# Side-chain changes in a nanobody modelled against a PIN domain protein

The target is a PIN domain-containing protein from unclassified Actinomycetota, and the sequence used may be one domain of it.

Target sequence: MIFIDTNIFLRYFEREDELVYRKTERLFTEIVNGNVTGISTSLVIAEVIWVLKKFYSWDKEEICNNIELILKTPNIRFKERSILIEAINLYREKNINFIDAYNYFFMRANGIDEIYSFDRDFDELPDIKRLEP

Starting nanobody (VHH): QVQLVESGGGLVQAGGSLRLSCAASGRAFDLLTMAWFRQAPGKEREFVAAVFSNGSTEYADSVKGRFTISRDNAKNTVFLQMNSLKPEDTAVYYCAARWIYRKIFEESRFSYWGQGTQVTVSS

Co-folded model of the target and the binder:
């Protein structure tokens, strides 16, 4: 089982260097075929989303559809796959950044219903209460 | 490797219909973006239609309303139903695939290609 870092996903999505892209495409083909089992993290997913949005100016629909493809890819493991799926759906539907959507579903998954935050976006989310210090 | 094989090309009269098929080999066909391109003699390969893993579709303006792309994930097959064919639709039609979701359909953006099937539309 091999860890998959942020730049592997980014070089696969942004084809700035053809040789690097072909290496990443070959790796994902090996993963899909079951010759490699990968693992990655919610932090990597959040970084990919941020870079695609802020640095590459991808629209939200394309970001969300490709993150869903990663999450559905056989033989890539995510400890928090269910939280990531829920977070991407909320990120798609609402004007909220992905990290806040992830934190919301992390809270829901752990029975946490109160959050200290200056971010009023949490006021729009059901079943939680935003607190200010 | 993803391998693609087109079939269903042939000679048809203007106004007629034809259905192309593309059989894909390999795992996880349901994650691929599948597309059809075509190349008329002396011209560059041009985008015709795409179907994404989520089932959504995109079409070149020249074929909208006449062509329908579809996929059968159980059979690892993509189809192109071509209706109201015109002589200008005469070309070699290519099946293409890639793993990513983008609404950019340049030839260079696709990684896997079939060998092509000839479609000839006579007047």
């Amino acid at each position: 089982m091999i860890f998959i870092d942020t730049n592997i996903f980014l070089r696969y999505f942004e084809r700035e260097d053809e040789l690097v892209y072909r290496k990443t495409e070959r790796l994902f083909t090996e993963i899909v075929n079951g010759n490699v089992t990968g693992i990655s993290t919610s932090l990597v997913i959040a970084e990919v989303i941020w870079v695609l949005k802020k640095f590459y100016s991808w629209d939200k629909e394309e970001i969300c559809n490709n993150i869903e493809l990663i999450l559905k890819t056989p033989n890539i493991r995510f400890k928090e796959r269910s939280i990531l799926i829920e977070a991407i759906n909320l990120y798609r539907e609402k004007n909220i950044n992905f990290i806040d959507a992830y934190n919301y579903f992390f809270m829901r998954a752990n029975g946490i219903d109160e959050i200290y935050s200056f971010d009023r976006d949490f006021d729009e989310l059901p079943d939680i209460k935003r607190l200010e210090p | 490797q993803v391998q693609l094989v087109e079939s269903g090309g042939g000679l048809v009269q203007a106004g007629g219909s034809l259905r192309l098929s593309c059989a894909a080999s390999g795992r996880a066909f349901d994650l691929l973006t599948m597309a059809w391109f075509r190349q008329a003699p002396g011209k560059e390969r041009e985008f015709v239609a795409a179907v994404f893993s989520n089932g959504s579709t995109e079409y070149a303006d020249s074929v909208k309303g006449r062509f329908t792309i579809s996929r059968d994930n159980a059979k690892n097959t993509v189809f192109l139903q071509m209706n109201s064919l015109k002589p200008e639709d005469t070309a070699v039609y290519y099946c293409a695939a890639r793993w990513i979701y983008r609404k950019i359909f340049e030839e260079s953006r696709f990684s896997y290609w079939g060998q092509g099937t000839q479609v000839t539309v006579s007047s």

The site is largely helical. It includes the target's aromatic Tyr12, Phe13 and Tyr21, its acidic Glu25, Glu61 and Glu62, and loop residues such as Arg15, Trp58 and Pro74. Numbering is sequential along each chain and follows no antibody scheme. All structures and binding effects here are computed, and none is measured. Each design is built on the running best and compared with it.

## CDR3 beside target Trp58 and Glu62

R102I, in the binder's CDR3, is predicted to bind far worse than the starting design. Arg102 forms salt bridges with target Glu14 and Glu62 and lies against Trp58 and Glu62. With isoleucine the complex cannot be placed reliably. A branched hydrocarbon probably suits these acidic surroundings poorly.

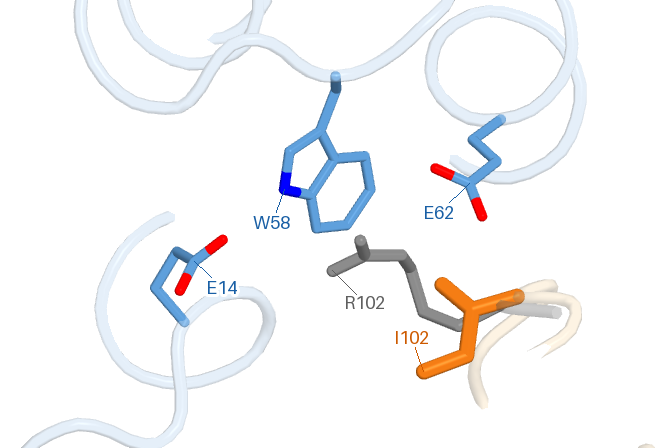
R102I beside target Glu14, Trp58 and Glu62, with the old side chain gray, the new one orange and target residues blue. Here and below, any dashes link polar atoms that lie close in one sampled model; the text goes by what most predictions agree on, which may be fewer bonds.

R102L is predicted to bind more weakly. Leucine keeps the contact with target Trp58 but loses the salt bridges, and binder Tyr101 no longer rests against target Glu62. Hydrophobic contact seems not to repay placing a nonpolar group among carboxylates.

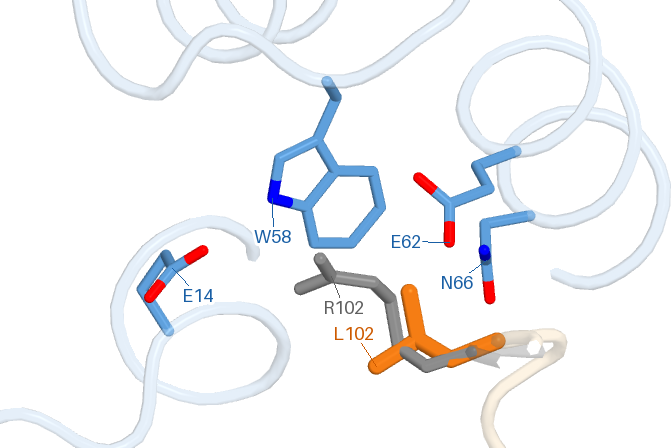
R102L with target Glu14, Trp58, Glu62 and Asn66.

R102Q leaves predicted binding about the same. Glutamine only grazes target Phe13 and Glu62, and binder Lys103 loses its backbone hydrogen bond to Glu62. The salt bridges are gone here too, so polarity may matter more than charge at this position. The starting design remains the running best.

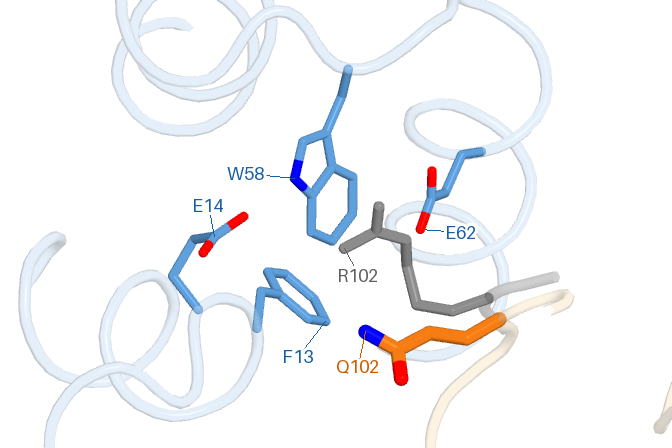
R102Q with target Phe13, Glu14, Trp58 and Glu62.

## CDR3 beside target Arg15 and Tyr21

S111D is predicted to bind better and becomes the running best. Binder Ser111 touches and hydrogen-bonds to target Glu25. Aspartate instead forms a salt bridge with target Arg15 and both contacts and hydrogen-bonds to Tyr21, while binder Tyr112 gains a hydrogen bond to Glu25. These gains apparently outweigh having the new carboxylate near the like charge of Glu25.

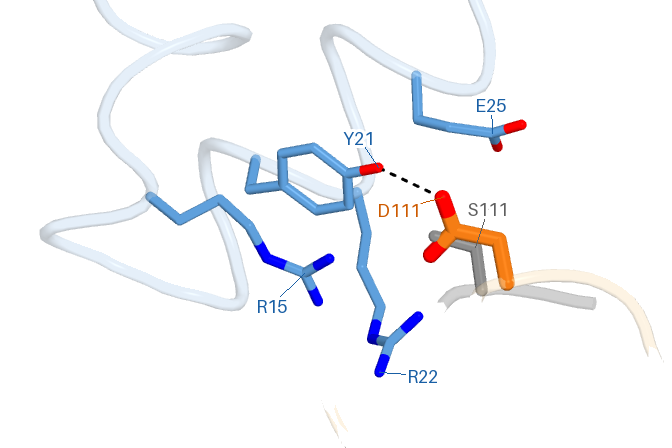
S111D with target Arg15, Tyr21, Arg22 and Glu25.

## CDR1 and CDR2 near target Leu69 and Pro74

D30F/S53A is predicted to bind more tightly, and both changes are carried forward. In CDR1, Asp30 has no persistent target contact, whereas phenylalanine lies against target Pro74, a favorable kind of partner for an aromatic ring. In CDR2, serine and alanine alike only brush target Leu69. Binder Trp99 gains contact and a hydrogen bond with target Glu25 but leaves Val32, and binder Leu31 leaves target Leu69. The gain cannot be assigned to either change alone.

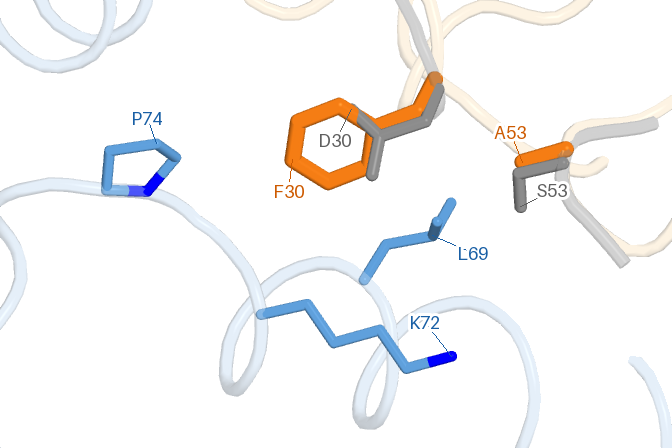
D30F/S53A with target Leu69, Lys72 and Pro74.

With F30I, the nanobody is predicted to bind worse. Isoleucine does not keep the contact with target Pro74. Binder Leu31 also loses contact with target Thr73, and binder Tyr101 its hydrogen bond to target Asn65. The ring's reach or flat shape may matter beyond hydrophobicity, and Phe30 stays.

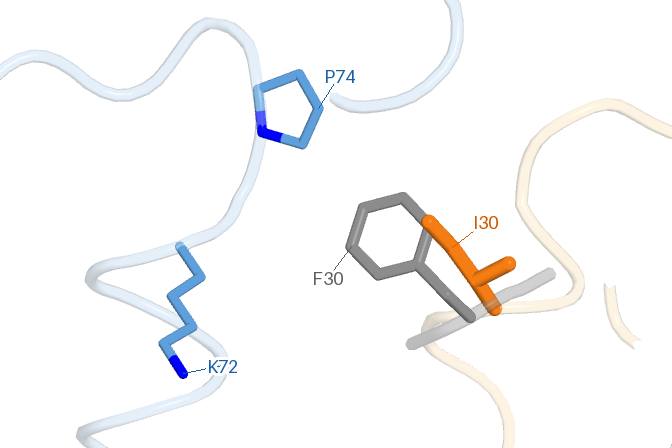
F30I with target Lys72 and Pro74.

## CDR3 along the acidic surface

K103G is predicted to bind far more weakly. In the running best, binder Lys103 hydrogen-bonds through its backbone to target Glu62, and the glycine variant yields no dependable complex. Glycine could make the same bond, so that contact does not explain the result. Added loop flexibility, or lost positive charge near the target's glutamates, might.

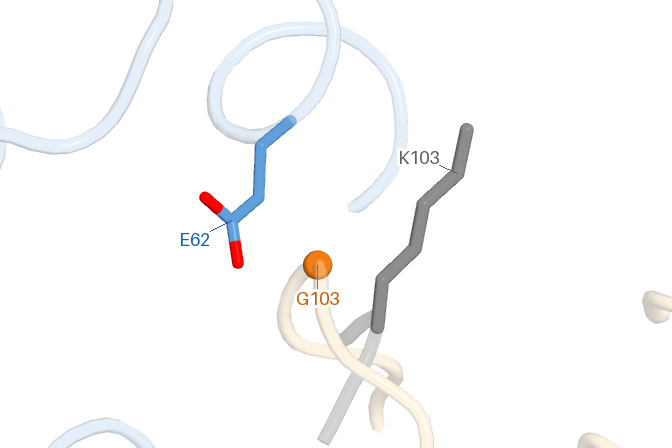
K103G with target Glu62.

W99R is predicted to bind better, giving a new running best. Binder Trp99 lies against target Tyr12 and Glu25 and hydrogen-bonds to the latter. Arginine forms a salt bridge with Glu25, hydrogen-bonds to its backbone and to Tyr12 and Thr29, and rests against Thr29. The guanidinium group seems to match these polar partners better than an indole does. This holds even though binder Ile100 leaves target Phe13 and binder Tyr101 loses its hydrogen bond to target Asn65.

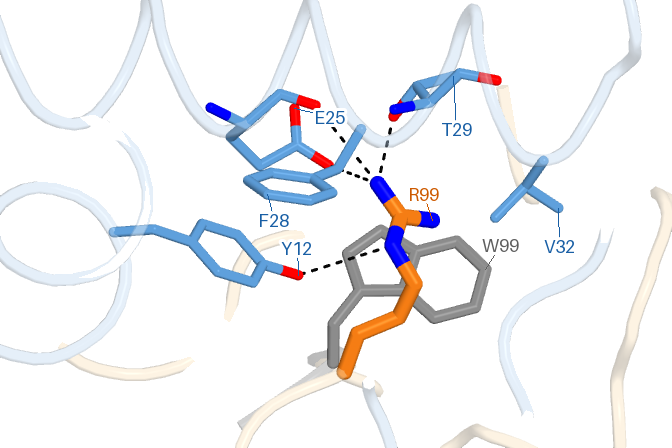
W99R with target Tyr12, Glu25, Phe28, Thr29 and Val32.

## CDR3 and CDR1 across the site

S108D makes no appreciable difference to predicted binding and is not kept. The backbone of binder Ser108, in CDR3, hydrogen-bonds to target Arg15. Aspartate has only a glancing contact with that arginine, and no salt bridge forms despite the opposite charges.

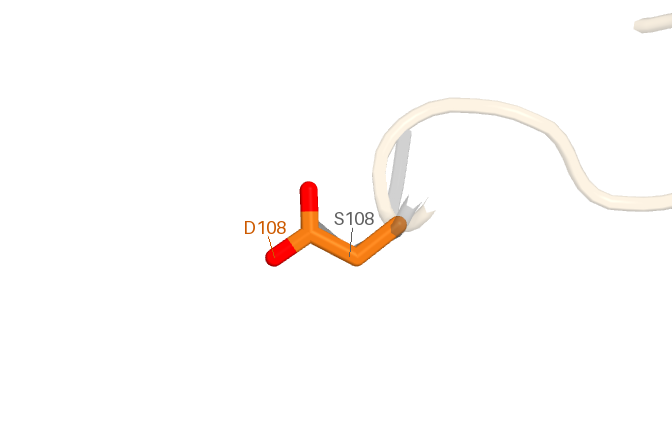
S108D, with no target residue close enough to be drawn.

The CDR3 pair Y101K/Y112K is predicted to bind much worse. Binder Tyr101 lies against target Glu62 and Asn65, hydrogen-bonds to Glu61, and bonds through its backbone to Asn66. Binder Tyr112 hydrogen-bonds to target Glu25 and Thr29. With the lysines, no trustworthy binding arrangement emerges. Positive charge near glutamates seems insufficient to replace the tyrosines, although the effects of the changes cannot be separated.

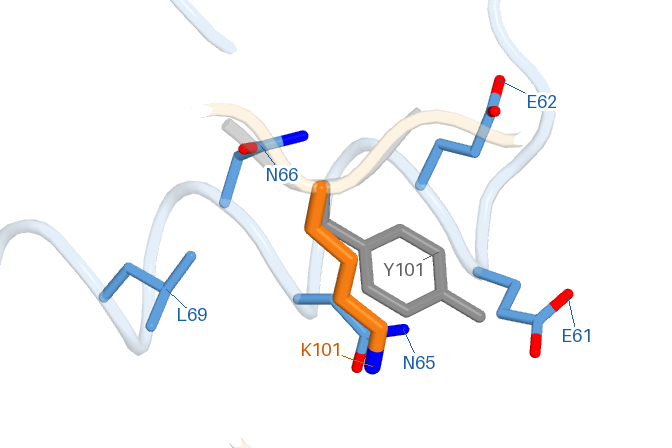
Y101K, with the variant laid onto the earlier design's pose, beside target Glu61, Glu62, Asn65, Asn66 and Leu69.

Predicted binding is essentially unchanged by Y101F. Phenylalanine gives up the hydrogen bond to target Glu61 but preserves the packing against Glu62 and Asn65 and the backbone bond to Asn66. Binder Ile100 regains contact with target Phe13. The hydroxyl therefore looks dispensable, though the running best keeps Tyr101.

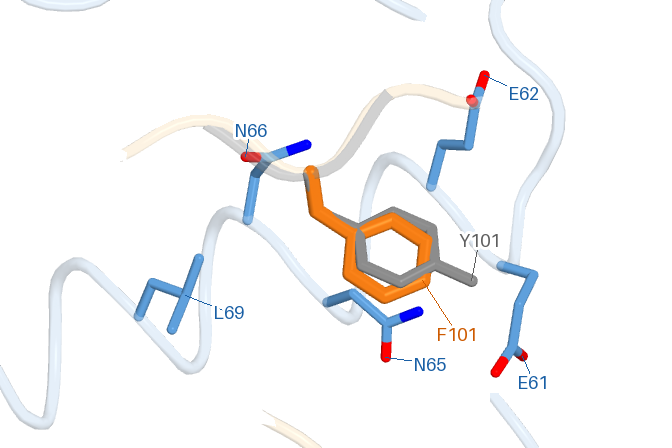
Y101F with target Glu61, Glu62, Asn65, Asn66 and Leu69.

L31I/D111W is predicted to bind far more weakly. In CDR1, Leu31 contacts target Lys72 and Thr73, while isoleucine reaches only Lys72. In CDR3, tryptophan spreads over target Arg15, Tyr21, Arg22 and Glu25 and keeps a hydrogen bond to Tyr21, but forfeits the salt bridge of Asp111 with Arg15. Binder Ile100 again touches target Phe13. Broader contact does not rescue the design. The lost charge pair may contribute, but neither change is tested alone.

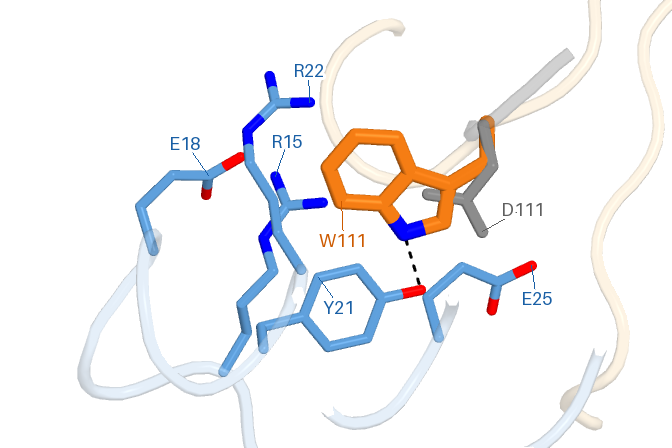
D111W with target Arg15, Glu18, Tyr21, Arg22 and Glu25.

S108Q is predicted to bind about as well as the running best, which retains serine. Glutamine preserves the backbone hydrogen bond to target Arg15 and adds nothing. Together with S108D, this suggests that the binder's side chain here contributes little.

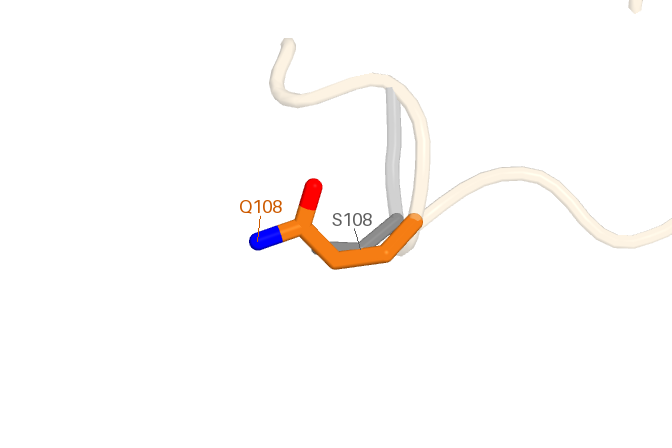
S108Q, with no target residue near enough to be drawn.

With I100R in CDR3, the design is predicted to bind far worse. Ile100 rests against target Tyr12. Arginine contacts Tyr12, Phe13 and Tyr21 and hydrogen-bonds to Tyr21 and the Tyr12 backbone, but brings its charge close to target Arg15. Binder Arg99 loses its hydrogen bonds to target Tyr12 and the Glu25 backbone, along with its packing against Thr29. Binder Phe30 regains a lapsed contact with target Pro74. Repulsion and the disturbance of Arg99 plausibly outweigh the added contacts.

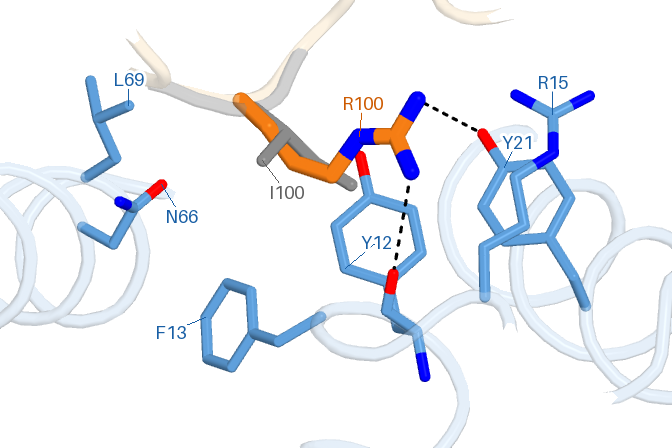
I100R with target Tyr12, Phe13, Arg15, Tyr21, Asn66 and Leu69.

Y101R is also predicted to bind much more weakly. The tyrosine's contacts with target Glu61, Glu62, Asn65 and Asn66 give way to a complex too uncertain to interpret. Since phenylalanine is tolerated and arginine is not, this position probably needs an aromatic ring despite its acidic neighbors.

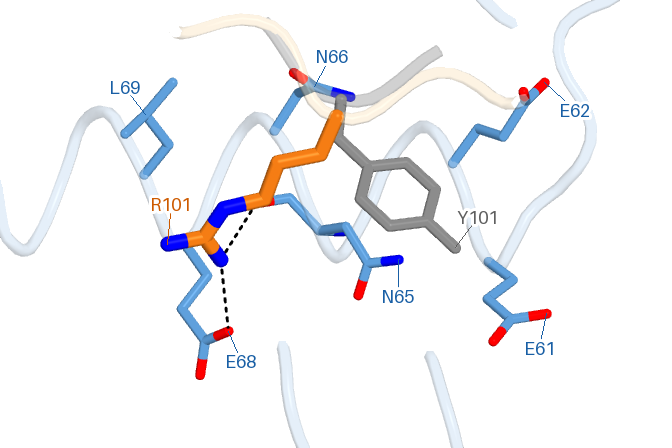
Y101R with target Glu61, Glu62, Asn65, Asn66, Glu68 and Leu69.

R27Y, in CDR1, is predicted to bind worse and is not kept. Arg27 lies against target Asn33, whereas tyrosine contacts Val32. Binder Arg99 trades its hydrogen bond to target Tyr12 and its packing against Thr29 for packing against Tyr12 and Glu25. Binder Ser108 loses its bond to target Arg15, while binder Phe30 touches target Pro74. These scattered effects suggest a shifted binding position that suits the polar contacts less well.

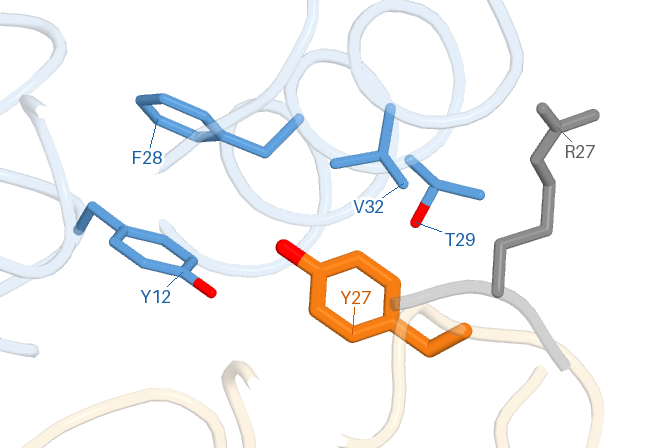
R27Y, with the old binder laid onto the new pose, beside target Tyr12, Phe28, Thr29 and Val32.

## The interface as a whole

The best design overall carries D30F/S53A/W99R/S111D. It is predicted to bind far better than the starting nanobody, and its interface is modelled with confidence.

Final nanobody: QVQLVESGGGLVQAGGSLRLSCAASGRAFFLLTMAWFRQAPGKEREFVAAVFANGSTEYADSVKGRFTISRDNAKNTVFLQMNSLKPEDTAVYYCAARRIYRKIFEESRFDYWGQGTQVTVSS

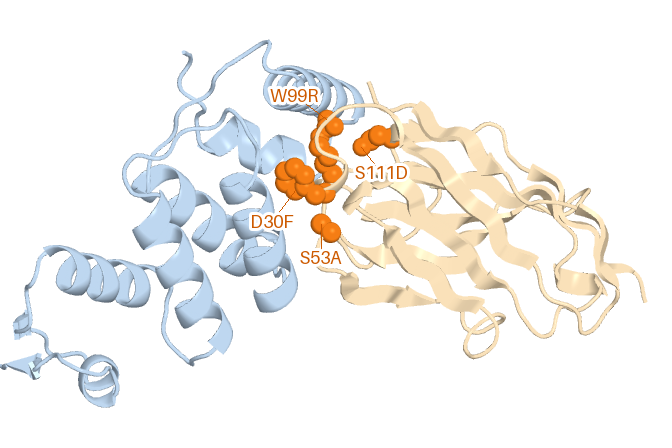
The whole final complex, with the target pale blue, the binder pale orange and side chains that differ from the start as orange spheres.

The predictions favor an interface carried mainly by CDR3, with charges placed against specific partners. Binder Arg99 engages target Glu25, Tyr12 and Thr29, and binder Asp111 engages target Arg15 and Tyr21. Binder Ile100 suits the surface at target Tyr12, and position 101 favors an aromatic ring against target Glu62 and Asn65. Position 102 accepts the polar arginine or glutamine. Binder Lys103, which pairs with target Glu61 in the final model, is worth keeping, as is Tyr112, though it is never changed alone. Position 108 tolerates each polar side chain tried.

In CDR1, the predictions favor arginine over tyrosine at 27 and phenylalanine over isoleucine at 30, although Phe30 has no steady contact in the final model. They argue against aliphatic residues at 102, glycine at 103 and arginine at 100 or 101. On this largely acidic site, neither extra positive charge nor extra contact is enough by itself to improve predicted binding.